Engineer: The binder covers a surface made mostly of strands and their adjoining loops, on a thioesterase superfamily protein from Syntrophothermus. It is a minibinder of 72 residues.

Target sequence: MQYEETENRGLEERLFSLVMDRCNRVRGLNTFGLKMTYLGNGTAGLKMVVGTEFSNAHGRTHGGLVAAALDTAIGVAVWTLGYDVVTLEMNLNYIAPVEVGDVVTCDGWVIHKGKTVVVGEGEMRDGNGKLMAKSRMTFYRVGELAGEDY

Starting binder: SDPEEGKERVVVEVYLADDPDDPEAENTVNVRIYKRVNGYWALVGPVNVEGAQDADIAAMVRQGIEKAIAQV

Computed backbone of the complex, before any changes:
């Protein structure tokens, strides 16, 4: 279905397939209802519909869900470099409250591509474009991104 | 009404990787286009261009802007 397909914004096709295969196998993405909308060179986007199972006691979205979406957008942007990484640090500013039932988007992009350390940034916005959260993350490169084999 | 409705802003950020201890680190140009809709500056999606430390930065910026505009 067209609106479920991730747009390739200029990645080499083999790398695009590698990143998409990795995304499809991350159970957290499926559990949180995260769908990648595009992959570019050092960039990625996703969409999330905030489910009722993620509300806190006051009916607001658990902050951990916001963090997971931004971690995914920024981390996948790093995967488009062909790097396998682990997160070292995540900084997150919660700008506006995300409510259950909201549809939000996240965009992630790399700002530092080092041999060992990679830094990325990202933004979460609602359907009107209102800024909901911002994040910066530091990653440690642990190897090359590889498909699931063997 | 919003007098800025439909206007666009372009943000260009250049991150230089001038580190003699990491000569493989690349320079990054990030271009973001924001469009004014519903009273907010909505992000149209970022573009990155990477280049070696000795790459022509002006060419990278031009490439980034052209790619970003093509997405709008």
């Amino acid at each position: 279905m067209q609106y479920e397909e991730t747009e390739n914004r200029g990645l080499e096709e083999r790398l695009f397939s590698l990143v998409m295969d990795r995304c499809n196998r991350v159970r957290g993405l499926n559990t949180f209802g995260l769908k990648m909308t595009y992959l570019g060179n050092g960039t990625a986007g996703l969409k999330m519909v905030v489910g009722t199972e993620f509300s806190n006691a006051h009916g607001r979205t658990h902050g951990g869900l916001v963090a997971a979406a931004l971690d995914t957008a920024i981390g996948v942007a790093v995967w488009t470099l062909g790097y396998d990484v682990v997160t070292l640090e995540m900084n997150l500013n919660y700008i506006a409250p995300v409510e259950v039932g909201d549809v939000v988007t996240c965009d992630g992009w790399v700002i530092h591509k080092g041999k060992t350390v990679v830094v990325g940034e990202g933004e979460m916005r609602d359907g009107n474009g209102k800024l909901m959260a911002k994040s910066r993350m530091t990653f440690y490169r642990v190897g090359e991104l590889a498909g699931e084999d063997y | 009404s919003d007098p800025e409705e439909g206007k666009e802003r372009v943000v260009v950020e250049v991150y230089l990787a001038d580190d003699p201890d990491d000569p493989e680190a690349e320079n990054t140009v990030n271009v973001r286009i924001y469009k004014r809709v519903n009273g907010y500056w909505a992000l149209v999606g970022p573009v990155n261009v990477e280049g070696a430390q000795d790459a022509d930065i002006a060419a990278m910026v031009r490439q980034g802007i052209e790619k970003a505009i093509a997405q709008v």

Analyst: The binder lays its three strands and a loop against that surface, around the target's Trp109, Ile111 and Lys113. All structures and binding outcomes here are computed predictions, not measurements.

Engineer: Each step mutates the best design so far. Consider A17P with P46L. The binder's loop residue Ala17 has no stable contact, while Pro46, in its third strand, rests on the target's Thr43, Asp107 and Trp109. Does this raise, lower, or preserve predicted binding?

Analyst: Raises it, so both mutations carry forward. Leu46 keeps Thr43 and Trp109 but leaves Asp107, and Pro17 grazes the target's His112. Leucine may suit a strand better, and proline may stiffen the loop, but neither can be credited alone.

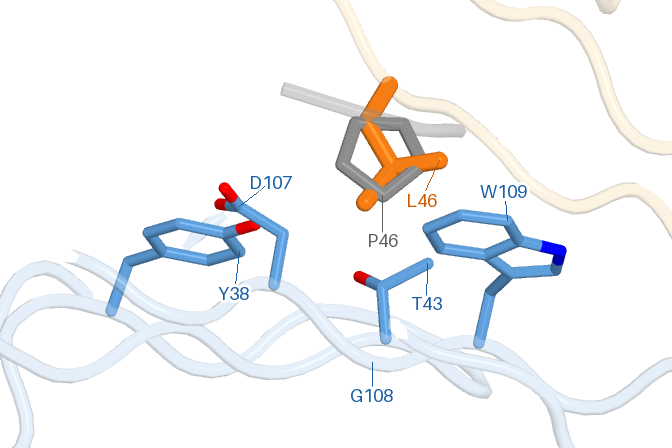
P46L beside the target's Thr43, Asp107 and Trp109, with the old side chain gray, the new one orange and target residues blue. The close-ups each come from a single predicted structure, whose polar contacts are dashed; the description keeps to bonds found in a majority of the models.

Engineer: Quick sanity check on L43P with Q71S. Third-strand Leu43 lies against the target's Asp107, and Gln71, in the binder's helix, brushes the target's Arg9. Predicted gain, loss, or wash?

Analyst: Loss. Pro43 contacts the target's Arg125 instead, and Ser71 makes no lasting contact. Proline lacks a backbone NH and may disturb the strand here.

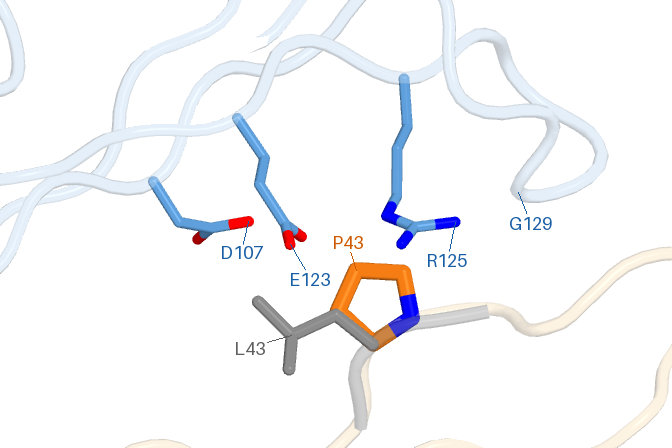
L43P near the target's Asp107 and Arg125.

Engineer: Suppose you tried D22R with Y34R. Loop residue Asp22 contacts the target's Gly114 and Lys115, hydrogen bonding to the latter's backbone. Second-strand Tyr34 hydrogen bonds to the target's Glu123 and leans on Arg125. What would you anticipate?

Analyst: A steep predicted decline, with no reliable placement of the binder. Both arginines would approach positive target side chains, so repulsion could compound the loss of the original contacts.

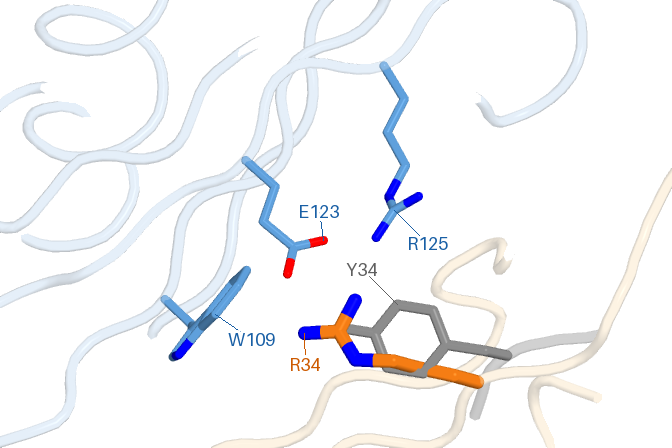
Y34R, laid onto the earlier design's pose, near the target's Glu123 and Arg125.

Engineer: Is the interaction likely to be reinforced by L43R with E50A? Leu43 touches the target's Asp107, and third-strand Glu50 touches its Lys113.

Analyst: No, it is predicted to be badly undermined. Arg43 forms a salt bridge with Asp107, while Ala50 loses hold of the target. An added charge pair evidently does not guarantee a better design.

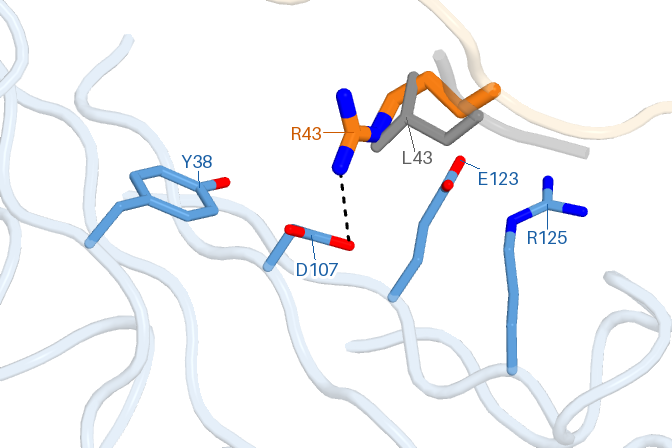
L43R near the target's Asp107, Glu123 and Arg125.

Engineer: Consider N30D with L43K. Second-strand Asn30 rests on the target's Trp109, and Leu43 on Asp107. Is predicted binding raised, lowered, or preserved?

Analyst: Lowered sharply, and the binder's position becomes uncertain. Aspartate may be costly to shield from water against an indole ring, or lysine may fit less well than leucine.

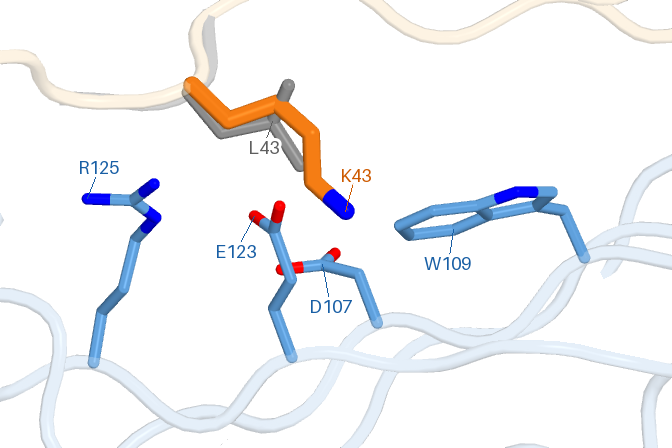
L43K, laid onto the earlier design's pose, near the target's Asp107 and Trp109.

Engineer: A quick check on T28S with A42L. Second-strand Thr28 sits against the target's Ile111, and third-strand Ala42 skims its Asn128 and Gly129. Gain, loss, or wash?

Analyst: A large predicted loss. Ser28 only brushes Ile111 and Lys113, while Leu42 settles against Gly129. Dropping threonine's methyl group probably loosens the nonpolar contact, though leucine's bulk could also hurt.

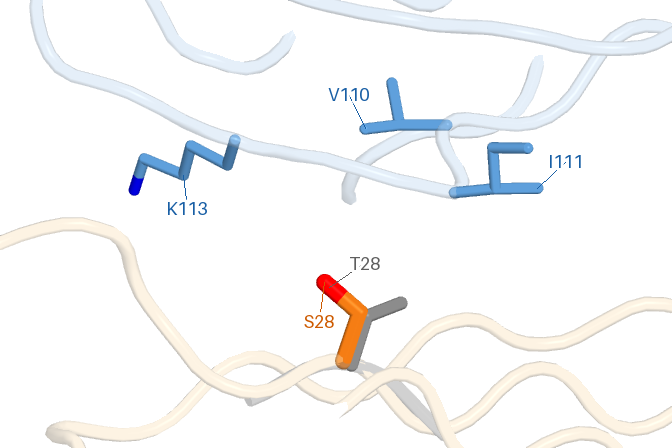
T28S beside the target's Ile111 and Lys113.

Engineer: What would you anticipate from Y34E with Y40N? Tyr34 engages the target's Glu123 and Arg125, while third-strand Tyr40 covers its Asn128, Gly129 and Lys130.

Analyst: A severe decline in predicted binding, without a dependable pose. Both broad rings are gone, and Glu34 would put a negative charge beside Glu123, any of which could contribute.

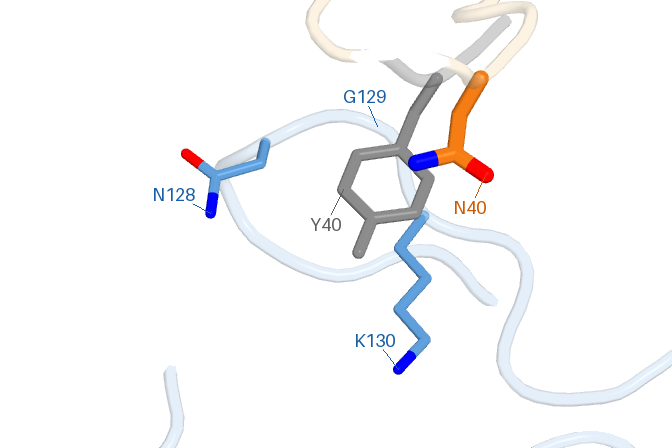
Y40N, laid onto the earlier design's pose, near the target's Asn128, Gly129 and Lys130.

Engineer: Are Y15M and D22F likely to reinforce the interaction? First-strand Tyr15 lies on the target's Ile111, and Asp22 holds the loop at Gly114 and Lys115.

Analyst: No, the prediction is much weaker. Met15 still meets Ile111, but Phe22 only grazes Lys115, which the binder's Glu24 now leans on. Phenylalanine cannot replace aspartate's hydrogen bond, a plausible part of the cost.

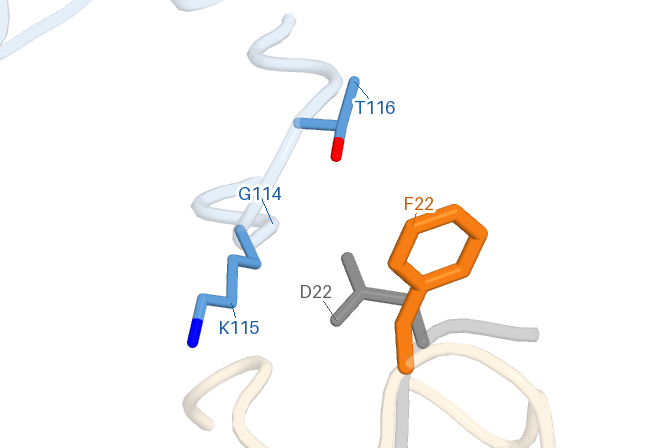
D22F beside the target's Gly114, Lys115 and Thr116.

Engineer: Consider T28V with R32Y, both in the second strand. Thr28 contacts the target's Ile111, and Arg32 lies against Trp109. Do they raise, lower, or preserve predicted binding?

Analyst: Lower it greatly, leaving no trustworthy pose. Valine is close to threonine in shape, so tyrosine seems the likelier cause. Arginine's flexible, positive side chain may suit an indole ring flanked by the target's Glu121 and Glu123.

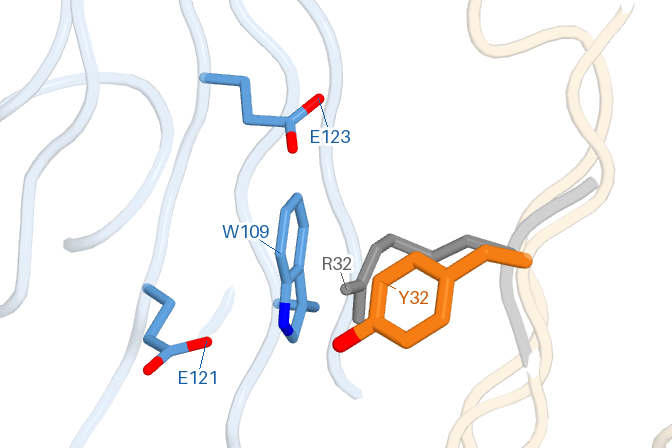
R32Y, laid onto the earlier design's pose, near the target's Trp109, Glu121 and Glu123.

Engineer: Sanity check on D22Y with L46A. Asp22 bonds to the backbone of the target's Lys115, and Leu46 covers Thr43 and Trp109. Gain, loss, or wash?

Analyst: A heavy predicted loss, with the docking unresolved. Tyrosine probably cannot reproduce aspartate's short-reach hydrogen bond, and alanine offers less nonpolar surface than leucine or the original proline.

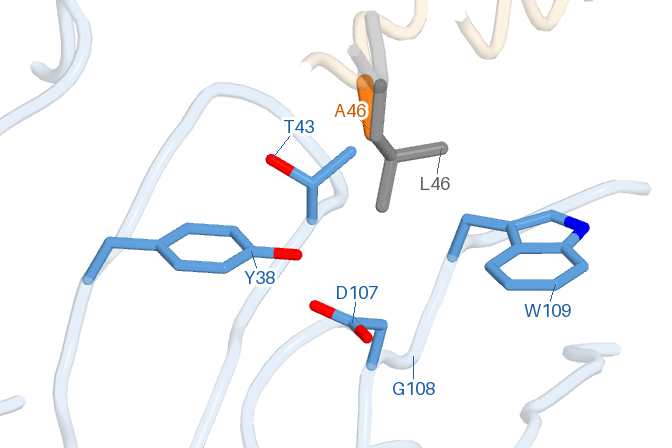
L46A near the target's Thr43 and Trp109.

Engineer: Suppose you tried Y34N with A42L. Tyr34 reaches the target's Glu123 and Arg125, and Ala42 lightly touches Asn128 and Gly129. What would you expect?

Analyst: A major predicted decline, with no settled pose. Asparagine may be too short to do tyrosine's work. However, A42L also appeared in an earlier losing pair, so either could be responsible.

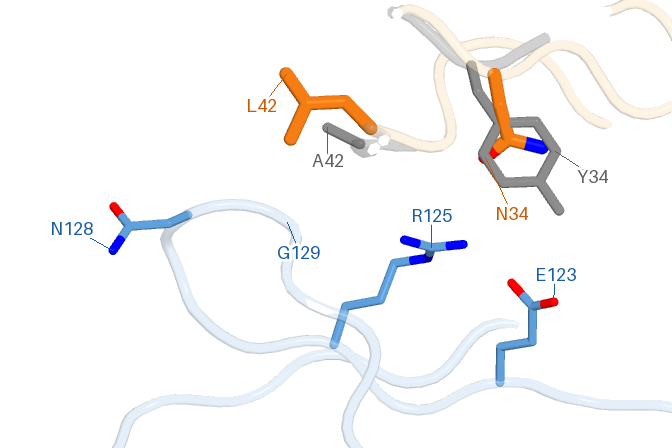
Y34N and A42L near the target's Glu123, Arg125, Asn128 and Gly129.

Engineer: Would Y15E with N30I likely reinforce the interaction? Tyr15 rests on the target's Ile111, and Asn30 on Trp109.

Analyst: No, it is predicted to suffer greatly, and the pose is unreliable. Glu15 would bring charge to a nonpolar contact, near the target's Glu121. Isoleucine looks compatible with tryptophan, but its branched shape may not fit.

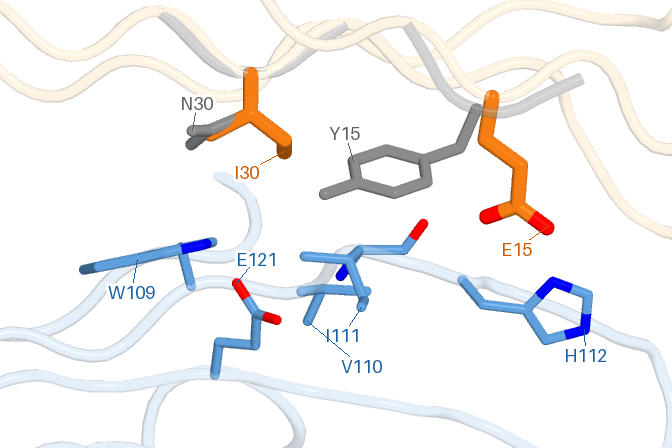
Y15E and N30I near the target's Trp109, Ile111 and Glu121.

Engineer: Consider N30R with Q71E. Asn30 contacts the target's Trp109, and Gln71 just reaches Arg9. Does predicted binding rise, fall, or hold?

Analyst: It falls a long way, with no credible placement. Aspartate, isoleucine and arginine at binder position 30 have all appeared in losing pairs, suggesting a preference for a small, neutral, polar residue, though none is tested alone.

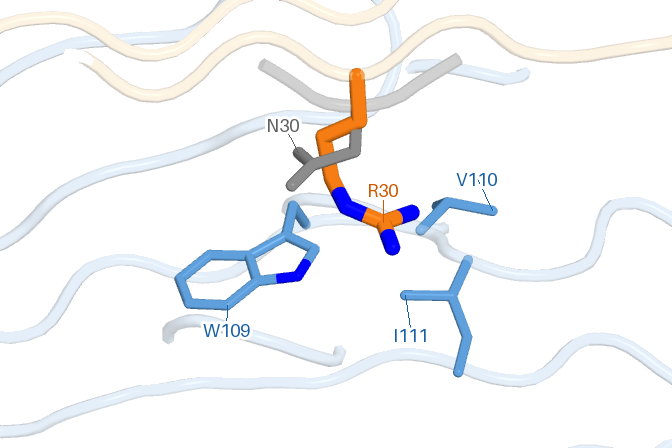
N30R near the target's Trp109, Val110 and Ile111.

Engineer: Quick check on E24N with Y40D. Loop residue Glu24 brushes the target's Lys115, and Tyr40 spans Asn128 to Lys130. Gain, loss, or wash?

Analyst: A large predicted loss. Asp40 still meets Gly129 and Lys130, but Asn24 has no stable contact, and the binder's Glu26 loses its backbone hydrogen bond with the target's Lys113. A shifted binder loop may add to the cost of removing the ring.

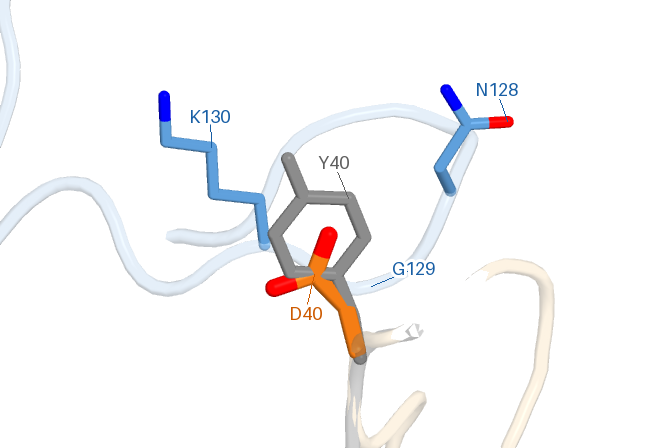
Y40D beside the target's Asn128, Gly129 and Lys130.

Engineer: If you tried P3E with T28V, what would you anticipate? Pro3, in a binder loop, has no regular target contact, and Thr28 sits on Ile111.

Analyst: A predicted improvement, and both mutations are kept. Val28 stays on Ile111, Glu3 makes no steady contact, and the binder's Glu50 gains a salt bridge with Lys113. Swapping a hydroxyl for a methyl plausibly suits isoleucine, although Glu3 may help indirectly. This also points further toward R32Y as the earlier problem.

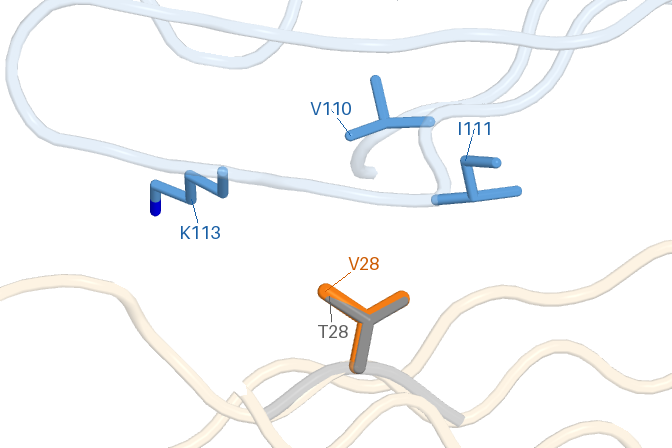
T28V beside the target's Val110, Ile111 and Lys113.

Engineer: Is the interaction likely to be reinforced by E8Y with E50F? First-strand Glu8 has no lasting target contact, while Glu50 lies against Lys113 and forms that salt bridge.

Analyst: Yes, it is predicted to be reinforced, and both carry forward. Phe50 gives up the salt bridge but nestles among the target's Asn41, Gly42, Leu81, Val110 and Lys113. Filling this partly nonpolar patch is the likely benefit, though Tyr8, with no steady contact, cannot be excluded.

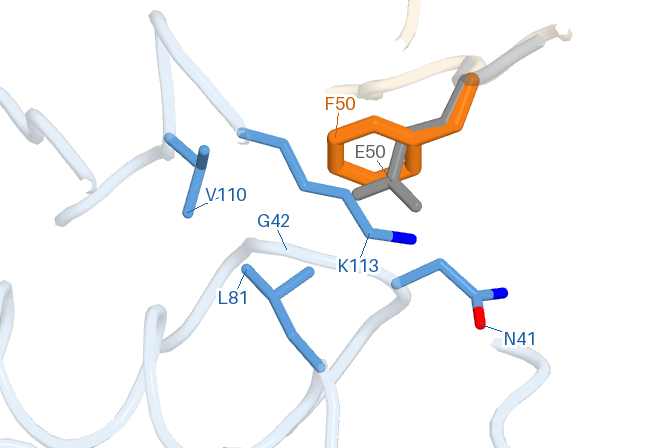
E50F among the target's Asn41, Gly42, Leu81, Val110 and Lys113.

Engineer: Consider L46K with F50E. Leu46 covers the target's Thr43 and Trp109, and Phe50 fills the patch by Leu81 and Val110. Is predicted binding raised, lowered, or preserved?

Analyst: Lowered drastically, with the pose in doubt. Restoring glutamate presumably forfeits the ring's packing. Earlier designs docked with Glu50, though, so a lysine charge between Thr43 and Trp109 probably adds damage.

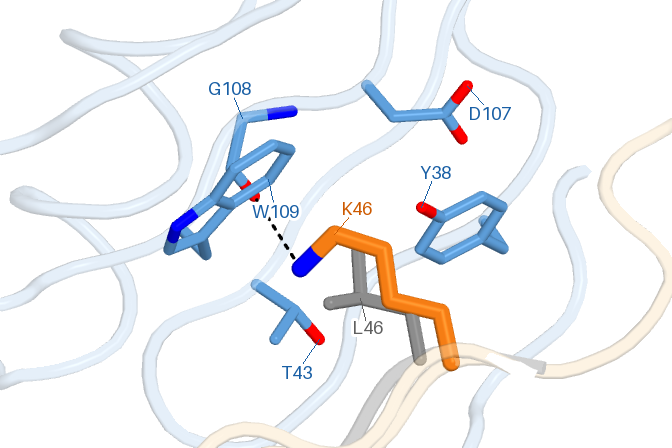
L46K near the target's Thr43, Asp107 and Trp109.

Engineer: Sanity check on Y40D with F50T. Tyr40 lies on the target's Gly129 and Lys130, and Phe50 occupies that same patch. Gain, loss, or wash?

Analyst: A predicted loss. Asp40 keeps those neighbours, but Thr50 only grazes Lys113. Threonine seems too small to fill the patch, though Y40D may share the blame.

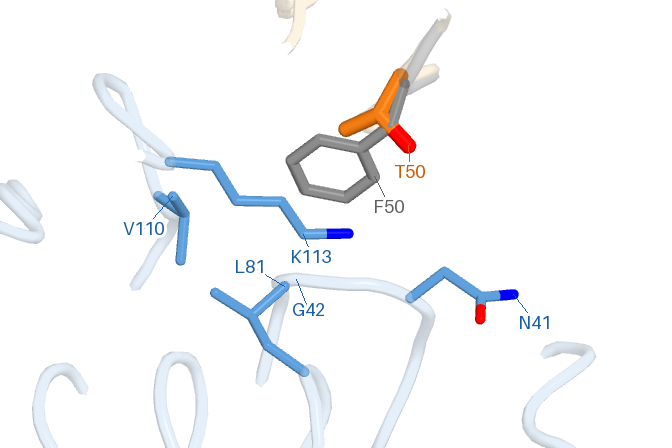
F50T near the target's Leu81, Val110 and Lys113.

Engineer: Which design comes out best overall?

Analyst: The one carrying P3E, E8Y, A17P, T28V, P46L and E50F. It is predicted to bind far better than the start, with a confidently modelled interface.

Its sequence is: SDEEEGKYRVVVEVYLPDDPDDPEAENVVNVRIYKRVNGYWALVGLVNVFGAQDADIAAMVRQGIEKAIAQV

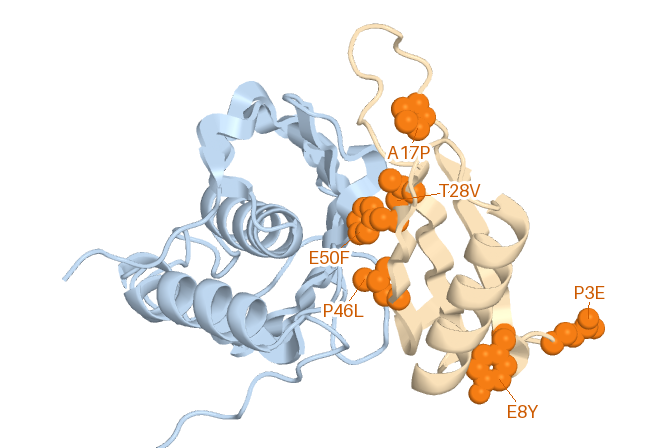
The final complex, with the target pale blue, the binder pale orange and side chains that differ from the start shown as orange spheres.

Engineer: What does this target want from a binder?

Analyst: The predictions favor nonpolar side chains over its strands: binder Tyr15 and Val28 on the target's Ile111, Leu46 on Thr43 and Trp109, and Phe50 by Leu81 and Val110. They also favor keeping neutral Asn30 and long, positive Arg32 against Trp109, and Leu43 beside Asp107.

Around these, the favored design has specific polar contacts. Binder Asp22 hydrogen bonds to the backbone of the target's Lys115, Glu26 pairs with Lys113 through both backbone and charge, and Tyr34 bonds to Glu123. Binder Trp41, Asn48 and Gln71 hydrogen bond with the target's Arg125, Val110 and Arg9 respectively, while the ring of Tyr40 covers Gly129 and Lys130.

The predictions disfavor shrinking or charging the nonpolar contacts, replacing the interface tyrosines, adding bulk at binder positions 22 or 42, and putting proline or a positive charge at 43. Since the mutations all come in pairs, each single-position preference remains an inference.